Designing an antibody Fv against a winged helix-turn-helix protein

The target is a winged helix-turn-helix domain-containing protein from Chloroflexota.

Target sequence: MTTTQTLSRAELLKQLRTTHAESVKRAQELLKEQKKMQQELCAVFREKARTVPEAAESTGIPANKVLWFVAAMKKYGVVVEAGMCGDYPLYKKAEEEA

Starting Fv, numbered sequentially along each chain: VH: DVQLQESGPSLVKPSQTLSLTCSVTGDSITSGRWSWIRKFPGNRLEYMGYVDQGGSTNYNPSLKSRISITRDTSKNQYYLDLNSVTTEDTATYYCANDSFAYWGQGTLVTVSA VL: DIVLTQSPATLSVTPGNSVSLSCRASQSVGRLLHWYQQKSHESPRLLIKFATERLSGIPSRFSGSGSGTDFTLSINSVETEDFGMYFCQQELSDPFTFGGGTKLEIK

Every structure and every shift in binding described here is computed rather than measured.

Mutant 1. Light-chain S28D/G30P changes two CDR-L1 residues that graze the target's Lys36 and Glu40, respectively. The predicted verdict is reduced binding. No reliable pose emerges, so contacts cannot say why.

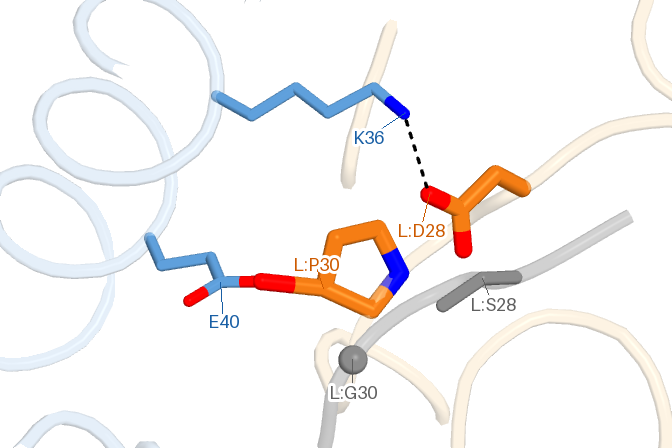
Light-chain S28D/G30P near target Lys36 and Glu40, with old side chains gray, new ones orange and target residues blue. These views use one predicted model apiece and draw its polar contacts as dashes; the discussion ignores those that don't recur across predictions.

Mutant 2. Light-chain R31W/E53D replaces Arg31, which hydrogen-bonds to the target's Glu57 backbone, and Glu53, which salt-bridges target Arg50 and hydrogen-bonds to Ser58. In silico, the pair should lower affinity. The new pose is uncertain, but a shorter aspartate may struggle to reach those partners.

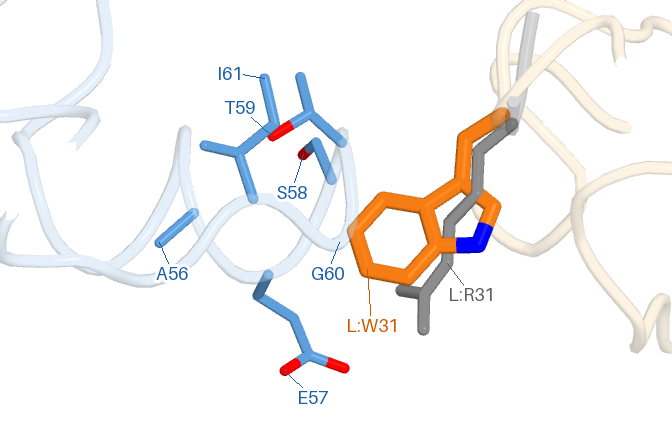
Light-chain R31W laid onto the earlier design's pose, beside target Ala56 through Ile61.

Mutant 3. Heavy-chain S31R and light-chain K49Q alter a serine that brushes target Glu95 and a framework lysine resting against target Glu47. In a word, the prediction is worse. There is no dependable pose, though losing a positive charge beside Glu47 could contribute.

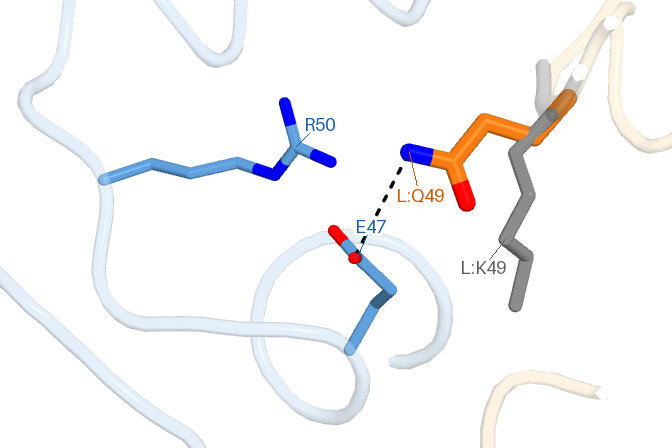
Light-chain K49Q with target Glu47 and Arg50.

Mutant 4. Heavy-chain D98E lengthens a CDR-H3 aspartate that only just reaches target Arg46, while light-chain T52R replaces a CDR-L2 threonine with no consistent partner. Incorporating both is expected to boost affinity, and this mutant becomes the incumbent. Heavy-chain Glu98 lies against Arg46 and forms a salt bridge, probably thanks to its longer reach. Light-chain Arg52 hydrogen-bonds to the target's Glu57 backbone, so either change could be responsible.

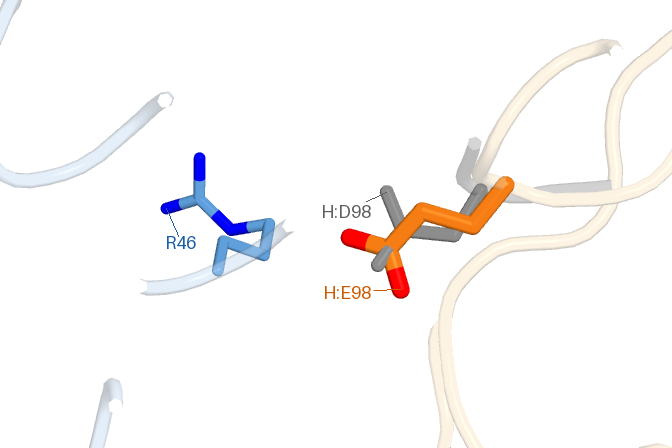
Heavy-chain D98E with target Arg46.

Mutant 5. Heavy-chain D52N/Q53S sits in CDR-H2, where Asp52 faces the like charge of target Glu96 and Gln53 skims target Glu95 and Glu96. The computed verdict is improved binding, and both changes are kept. Asn52 now nestles against Glu96, while Ser53 hydrogen-bonds to Glu95 and the Glu96 backbone. Nearby, heavy-chain Ser31 and the Gly32 backbone gain hydrogen bonds to Glu95, and heavy-chain Arg33 salt-bridges Glu96. Less repulsion and less bulk plausibly let the target's acidic tail settle in.

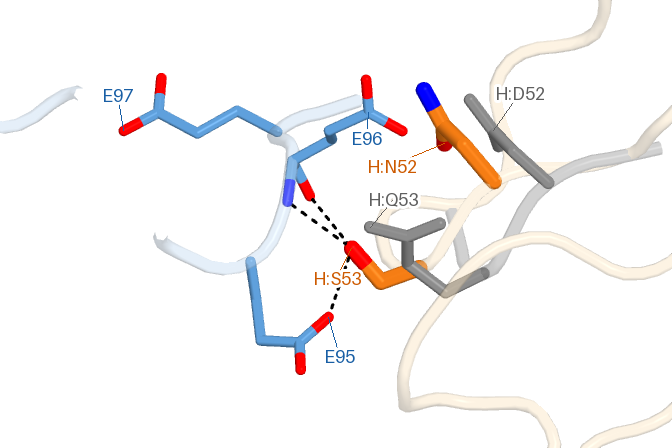
Heavy-chain D52N/Q53S with target Glu95, Glu96 and Glu97.

Mutant 6. Heavy-chain R33S/G54P removes the arginine touching target Arg46 and Glu96, and a glycine whose backbone bonds to that of Glu96. In silico, this should lower affinity sharply. Ser33 loses steady contact, and several neighboring hydrogen bonds to the tail vanish. Pro54 lies along the tail, but proline has no backbone NH to donate, which may add to the damage.

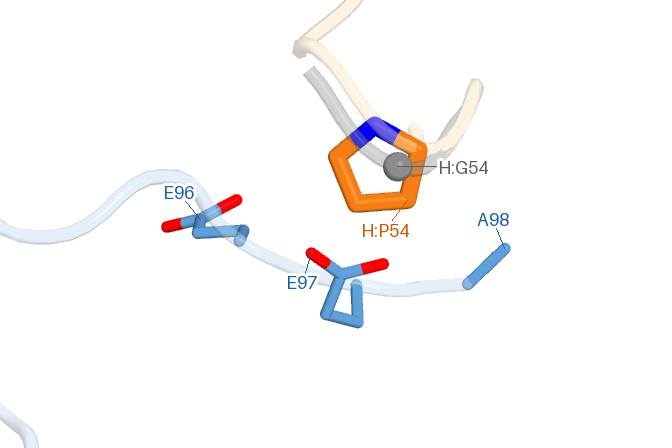
Heavy-chain G54P with target Glu96, Glu97 and Ala98.

Mutant 7. Heavy-chain S56G and light-chain L32V trim a serine touching target Ala98 and a leucine lying on the target's helical Glu40 and Ala43. My one-word summary of the prediction is better, making this the new incumbent. Val32 keeps both partners, while Gly56 hardly meets Ala98. Heavy-chain Asn52 gains a hydrogen bond to the target's Glu97 backbone, and light-chain Leu92 reaches Glu40, suggesting that smaller residues allow a subtly improved fit.

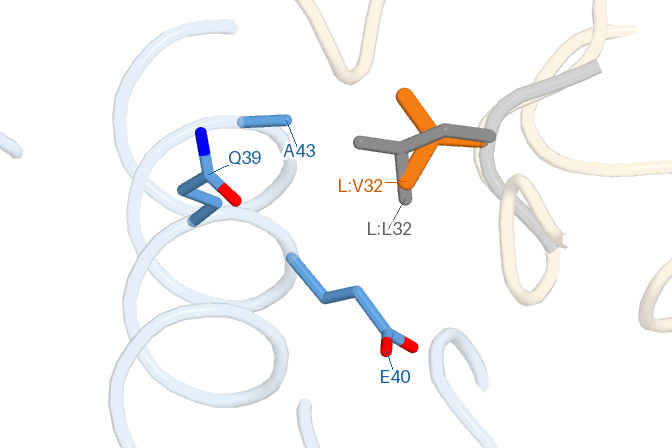
Light-chain L32V with target Gln39, Glu40 and Ala43.

Mutant 8. Heavy-chain G56I and light-chain V32P revisit the glycine near target Ala98 and the valine on target Glu40 and Ala43. Incorporating them is predicted to reduce affinity greatly. Added bulk or a constrained backbone could be to blame, but no trustworthy pose settles it.

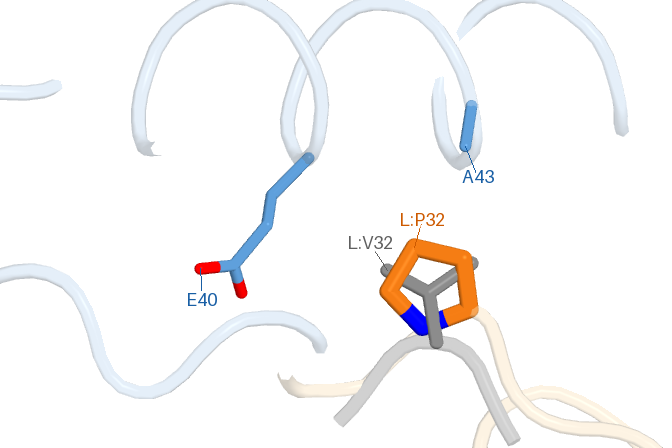
Light-chain V32P with target Glu40 and Ala43.

Mutant 9. Light-chain S28L/V32H changes the serine grazing target Lys36 and that same valine on the target's helix. The modelled verdict is much weaker binding. The pose is unresolved, although histidine may be too bulky or polar for a spot that accepts leucine and valine.

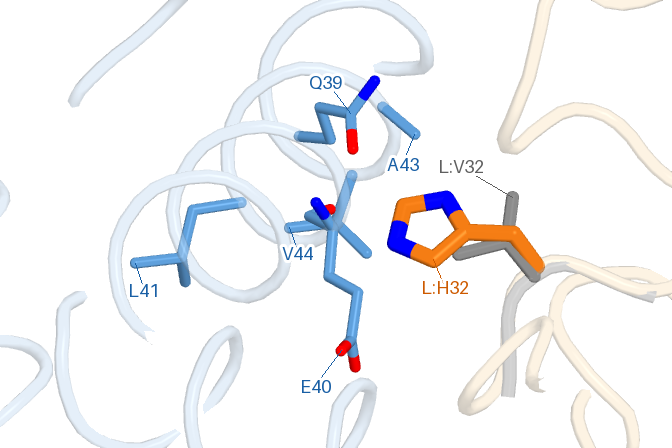
Light-chain V32H laid onto the earlier design's pose, with target Gln39, Glu40, Leu41, Ala43 and Val44.

Mutant 10. Heavy-chain E98T and light-chain E53D shorten two glutamates, the first now simply resting on target Arg46, the second bonded to target Arg50 and Ser58. In silico, affinity should fall steeply, and no convincing pose appears. Lost reach is a reasonable guess, though E53D again comes with a second change.

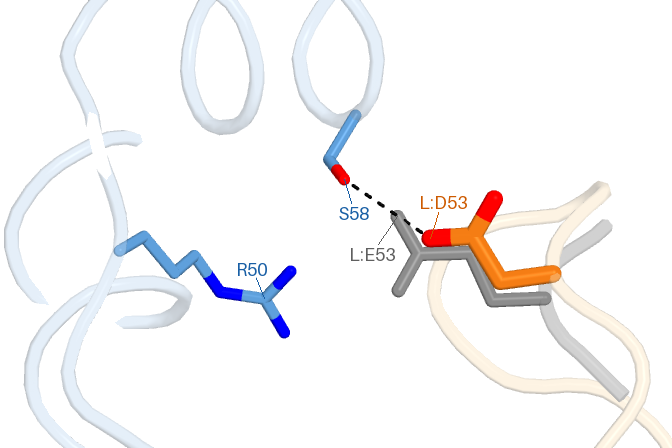
Light-chain E53D with target Arg50 and Ser58.

Mutant 11. Heavy-chain G32A/R33Y alters the CDR-H1 residues that hold target Glu95 by a backbone hydrogen bond and Glu96 by a salt bridge. Put briefly, the prediction is far worse. Tyr33 still leans on target Arg46, but both of those bonds go, along with others to the tail. Packing against Arg46 apparently cannot make up for that network.

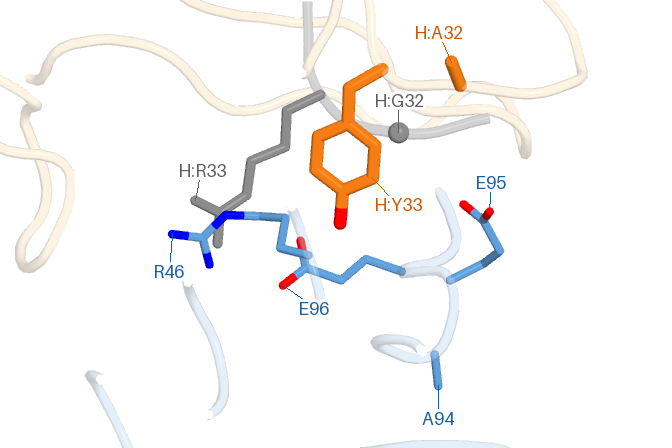
Heavy-chain G32A/R33Y with target Arg46, Ala94, Glu95 and Glu96.

Mutant 12. Heavy-chain N52D and light-chain L92H replace the asparagine contacting target Glu96 and Glu97 and a CDR-L3 leucine spanning target Lys36, Gln39 and Glu40. Incorporating them is expected to cut affinity substantially. His92 hydrogen-bonds to Glu40 but gives up the other two partners. Asp52 restores a negative charge beside Glu96, which may explain why heavy-chain Arg33 loses its salt bridge there.

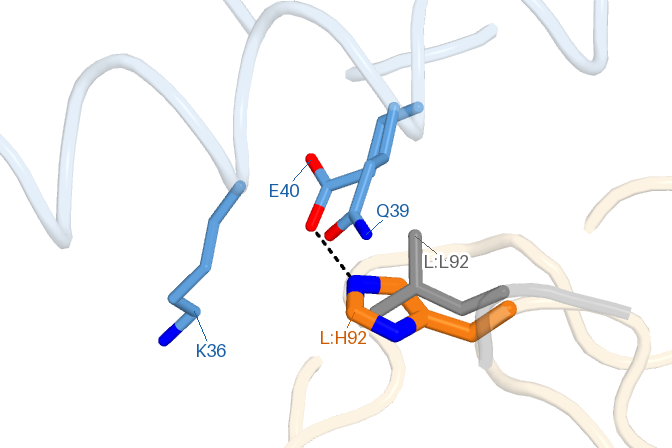
Light-chain L92H with target Lys36, Gln39 and Glu40.

Mutant 13. Light-chain R52K/E53V swaps an arginine that by now only brushes target Glu57, and the glutamate bonded to target Arg50 and Ser58. The predicted verdict is greatly reduced binding. Lys52 stays marginal, Val53 finds no lasting contact, and light-chain Glu91 loses a salt bridge to target Arg46. Glu53's bonds seem to outweigh any repulsion from nearby target Glu47.

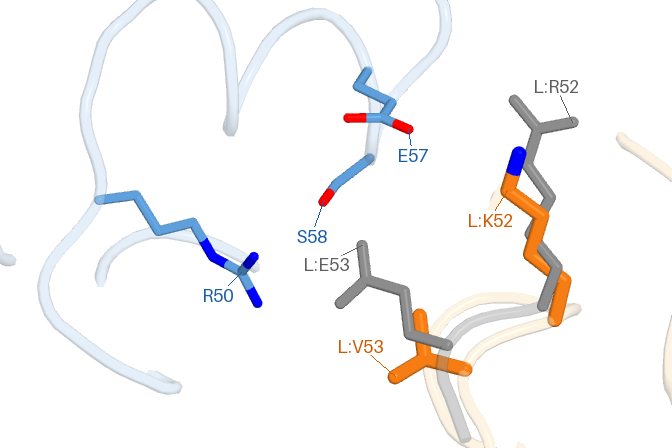
Light-chain R52K/E53V with target Arg50, Glu57 and Ser58.

Mutant 14. Heavy-chain R33E reverses the charge between target Arg46 and Glu96, while light-chain L92V shortens the leucine on target Lys36, Gln39 and Glu40. In silico, this should lower affinity by a wide margin. Glu33 salt-bridges target Arg46 and Lys93 but abandons Glu96, and Val92 scarcely reaches the helix. The new bridges apparently do not cover those losses.

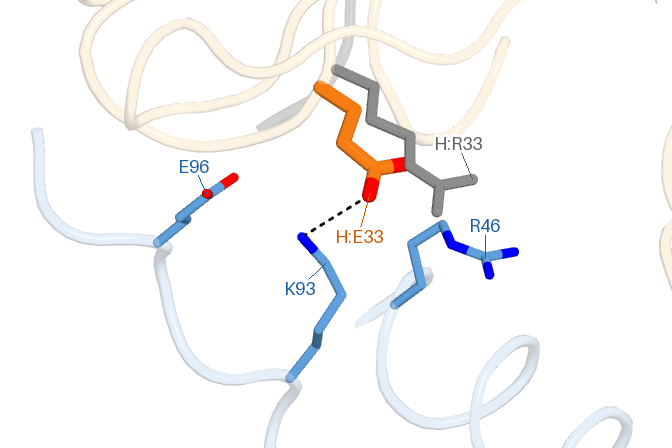
Heavy-chain R33E with target Arg46, Lys93 and Glu96.

Mutant 15. Heavy-chain G56R and light-chain G30S add side chains to two glycines, one skimming target Ala98, the other target Lys36 and Glu40. The computed result, in short, is much worse. Arg56 presses against Ala98 and Ser30 hydrogen-bonds to Glu40, while heavy-chain Asn52 trades its bond to the target's Glu97 backbone for one to Glu96. These contacts do not readily explain the drop.

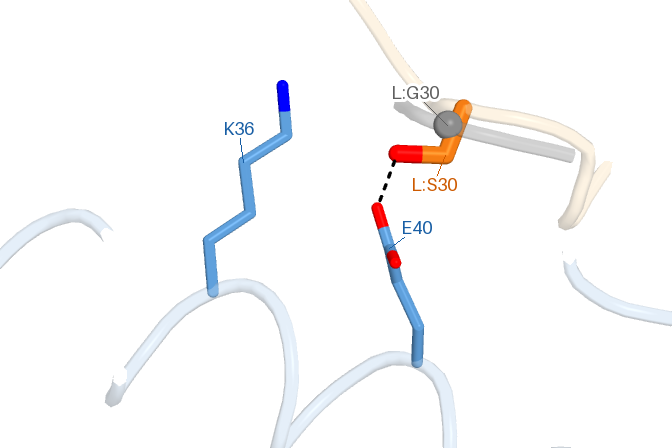
Light-chain G30S with target Lys36 and Glu40.

Mutant 16. Heavy-chain G32H and light-chain K49L replace the glycine bonded to target Glu95 and the lysine against target Glu47. Incorporating them is predicted to reduce affinity severely. With no reliable pose, crowding at the tail and a lost charge attraction remain conjectures.

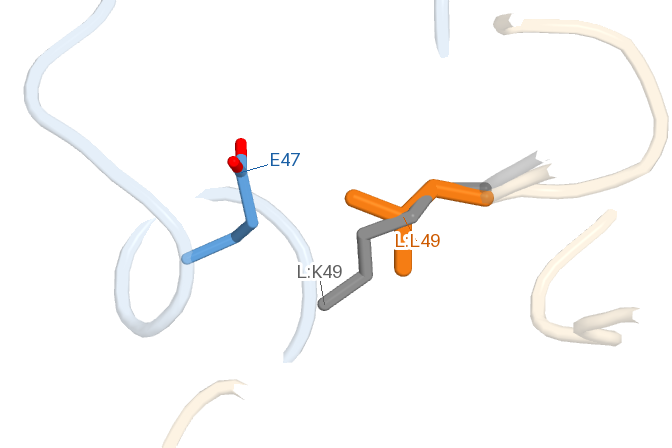
Light-chain K49L with target Glu47.

Mutant 17. Heavy-chain S31M/S53D changes two serines that hydrogen-bond to target Glu95. The modelled verdict is reduced binding. Met31 has no stable contact, and Glu95 loses its bonds to both positions and to heavy-chain Gly32. Asp53 keeps the bond to the target's Glu96 backbone, but its charge probably repels both glutamates.

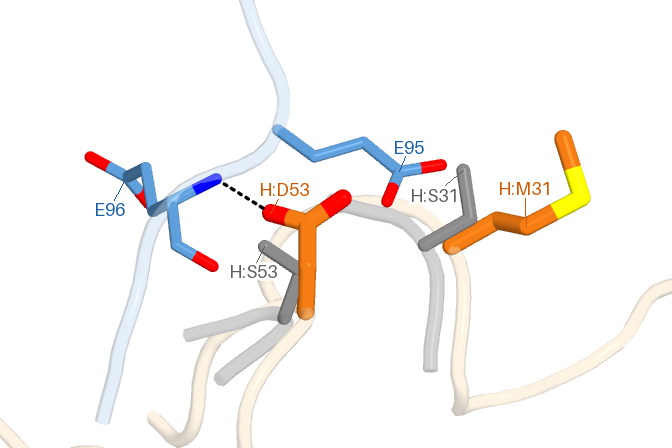
Heavy-chain S31M/S53D with target Glu95 and Glu96.

The best design overall is mutant 7, carrying heavy-chain D52N/Q53S/S56G/D98E and light-chain L32V/T52R. It is predicted to bind far better than the start, with a confidently modelled interface.

Final sequence: VH: DVQLQESGPSLVKPSQTLSLTCSVTGDSITSGRWSWIRKFPGNRLEYMGYVNSGGGTNYNPSLKSRISITRDTSKNQYYLDLNSVTTEDTATYYCANESFAYWGQGTLVTVSA VL: DIVLTQSPATLSVTPGNSVSLSCRASQSVGRVLHWYQQKSHESPRLLIKFARERLSGIPSRFSGSGSGTDFTLSINSVETEDFGMYFCQQELSDPFTFGGGTKLEIK

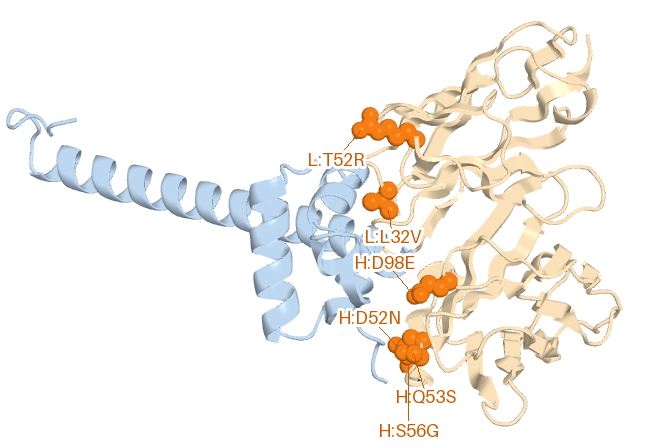
The final complex, with the target pale blue, the binder pale orange and side chains that differ from the start as orange spheres.

So what does this target want? Changes always come in pairs here, so single-position preferences are inferences. At the target's acidic tail, Glu95 to Glu97, the predictions favor small or neutral hydrogen-bonding residues: heavy-chain Ser31, Asn52 and Ser53, with Gly32 and Gly54 offering their backbones. Heavy-chain Arg33 supplies the countercharge, and every replacement tried loses its bridge to target Glu96.

Along the target's Lys36 to Glu47 stretch, they favor hydrophobic packing from a compact light-chain Val32 and a longer light-chain Leu92, alongside light-chain Phe50, which is never varied. The target's arginines suit glutamates, with heavy-chain Glu98 and light-chain Glu91 at Arg46 and light-chain Glu53 at Arg50. Light-chain Lys49 and Arg31 keep basic side chains beside target Glu47 and the Glu57 backbone.

The predictions disfavor aspartate at heavy-chain 52 or 53, shorter side chains at light-chain 53, prolines in the contacting loops and larger residues in place of interface glycines. They also suggest that a new salt bridge or hydrogen bond is a poor trade when it disturbs the network holding the tail.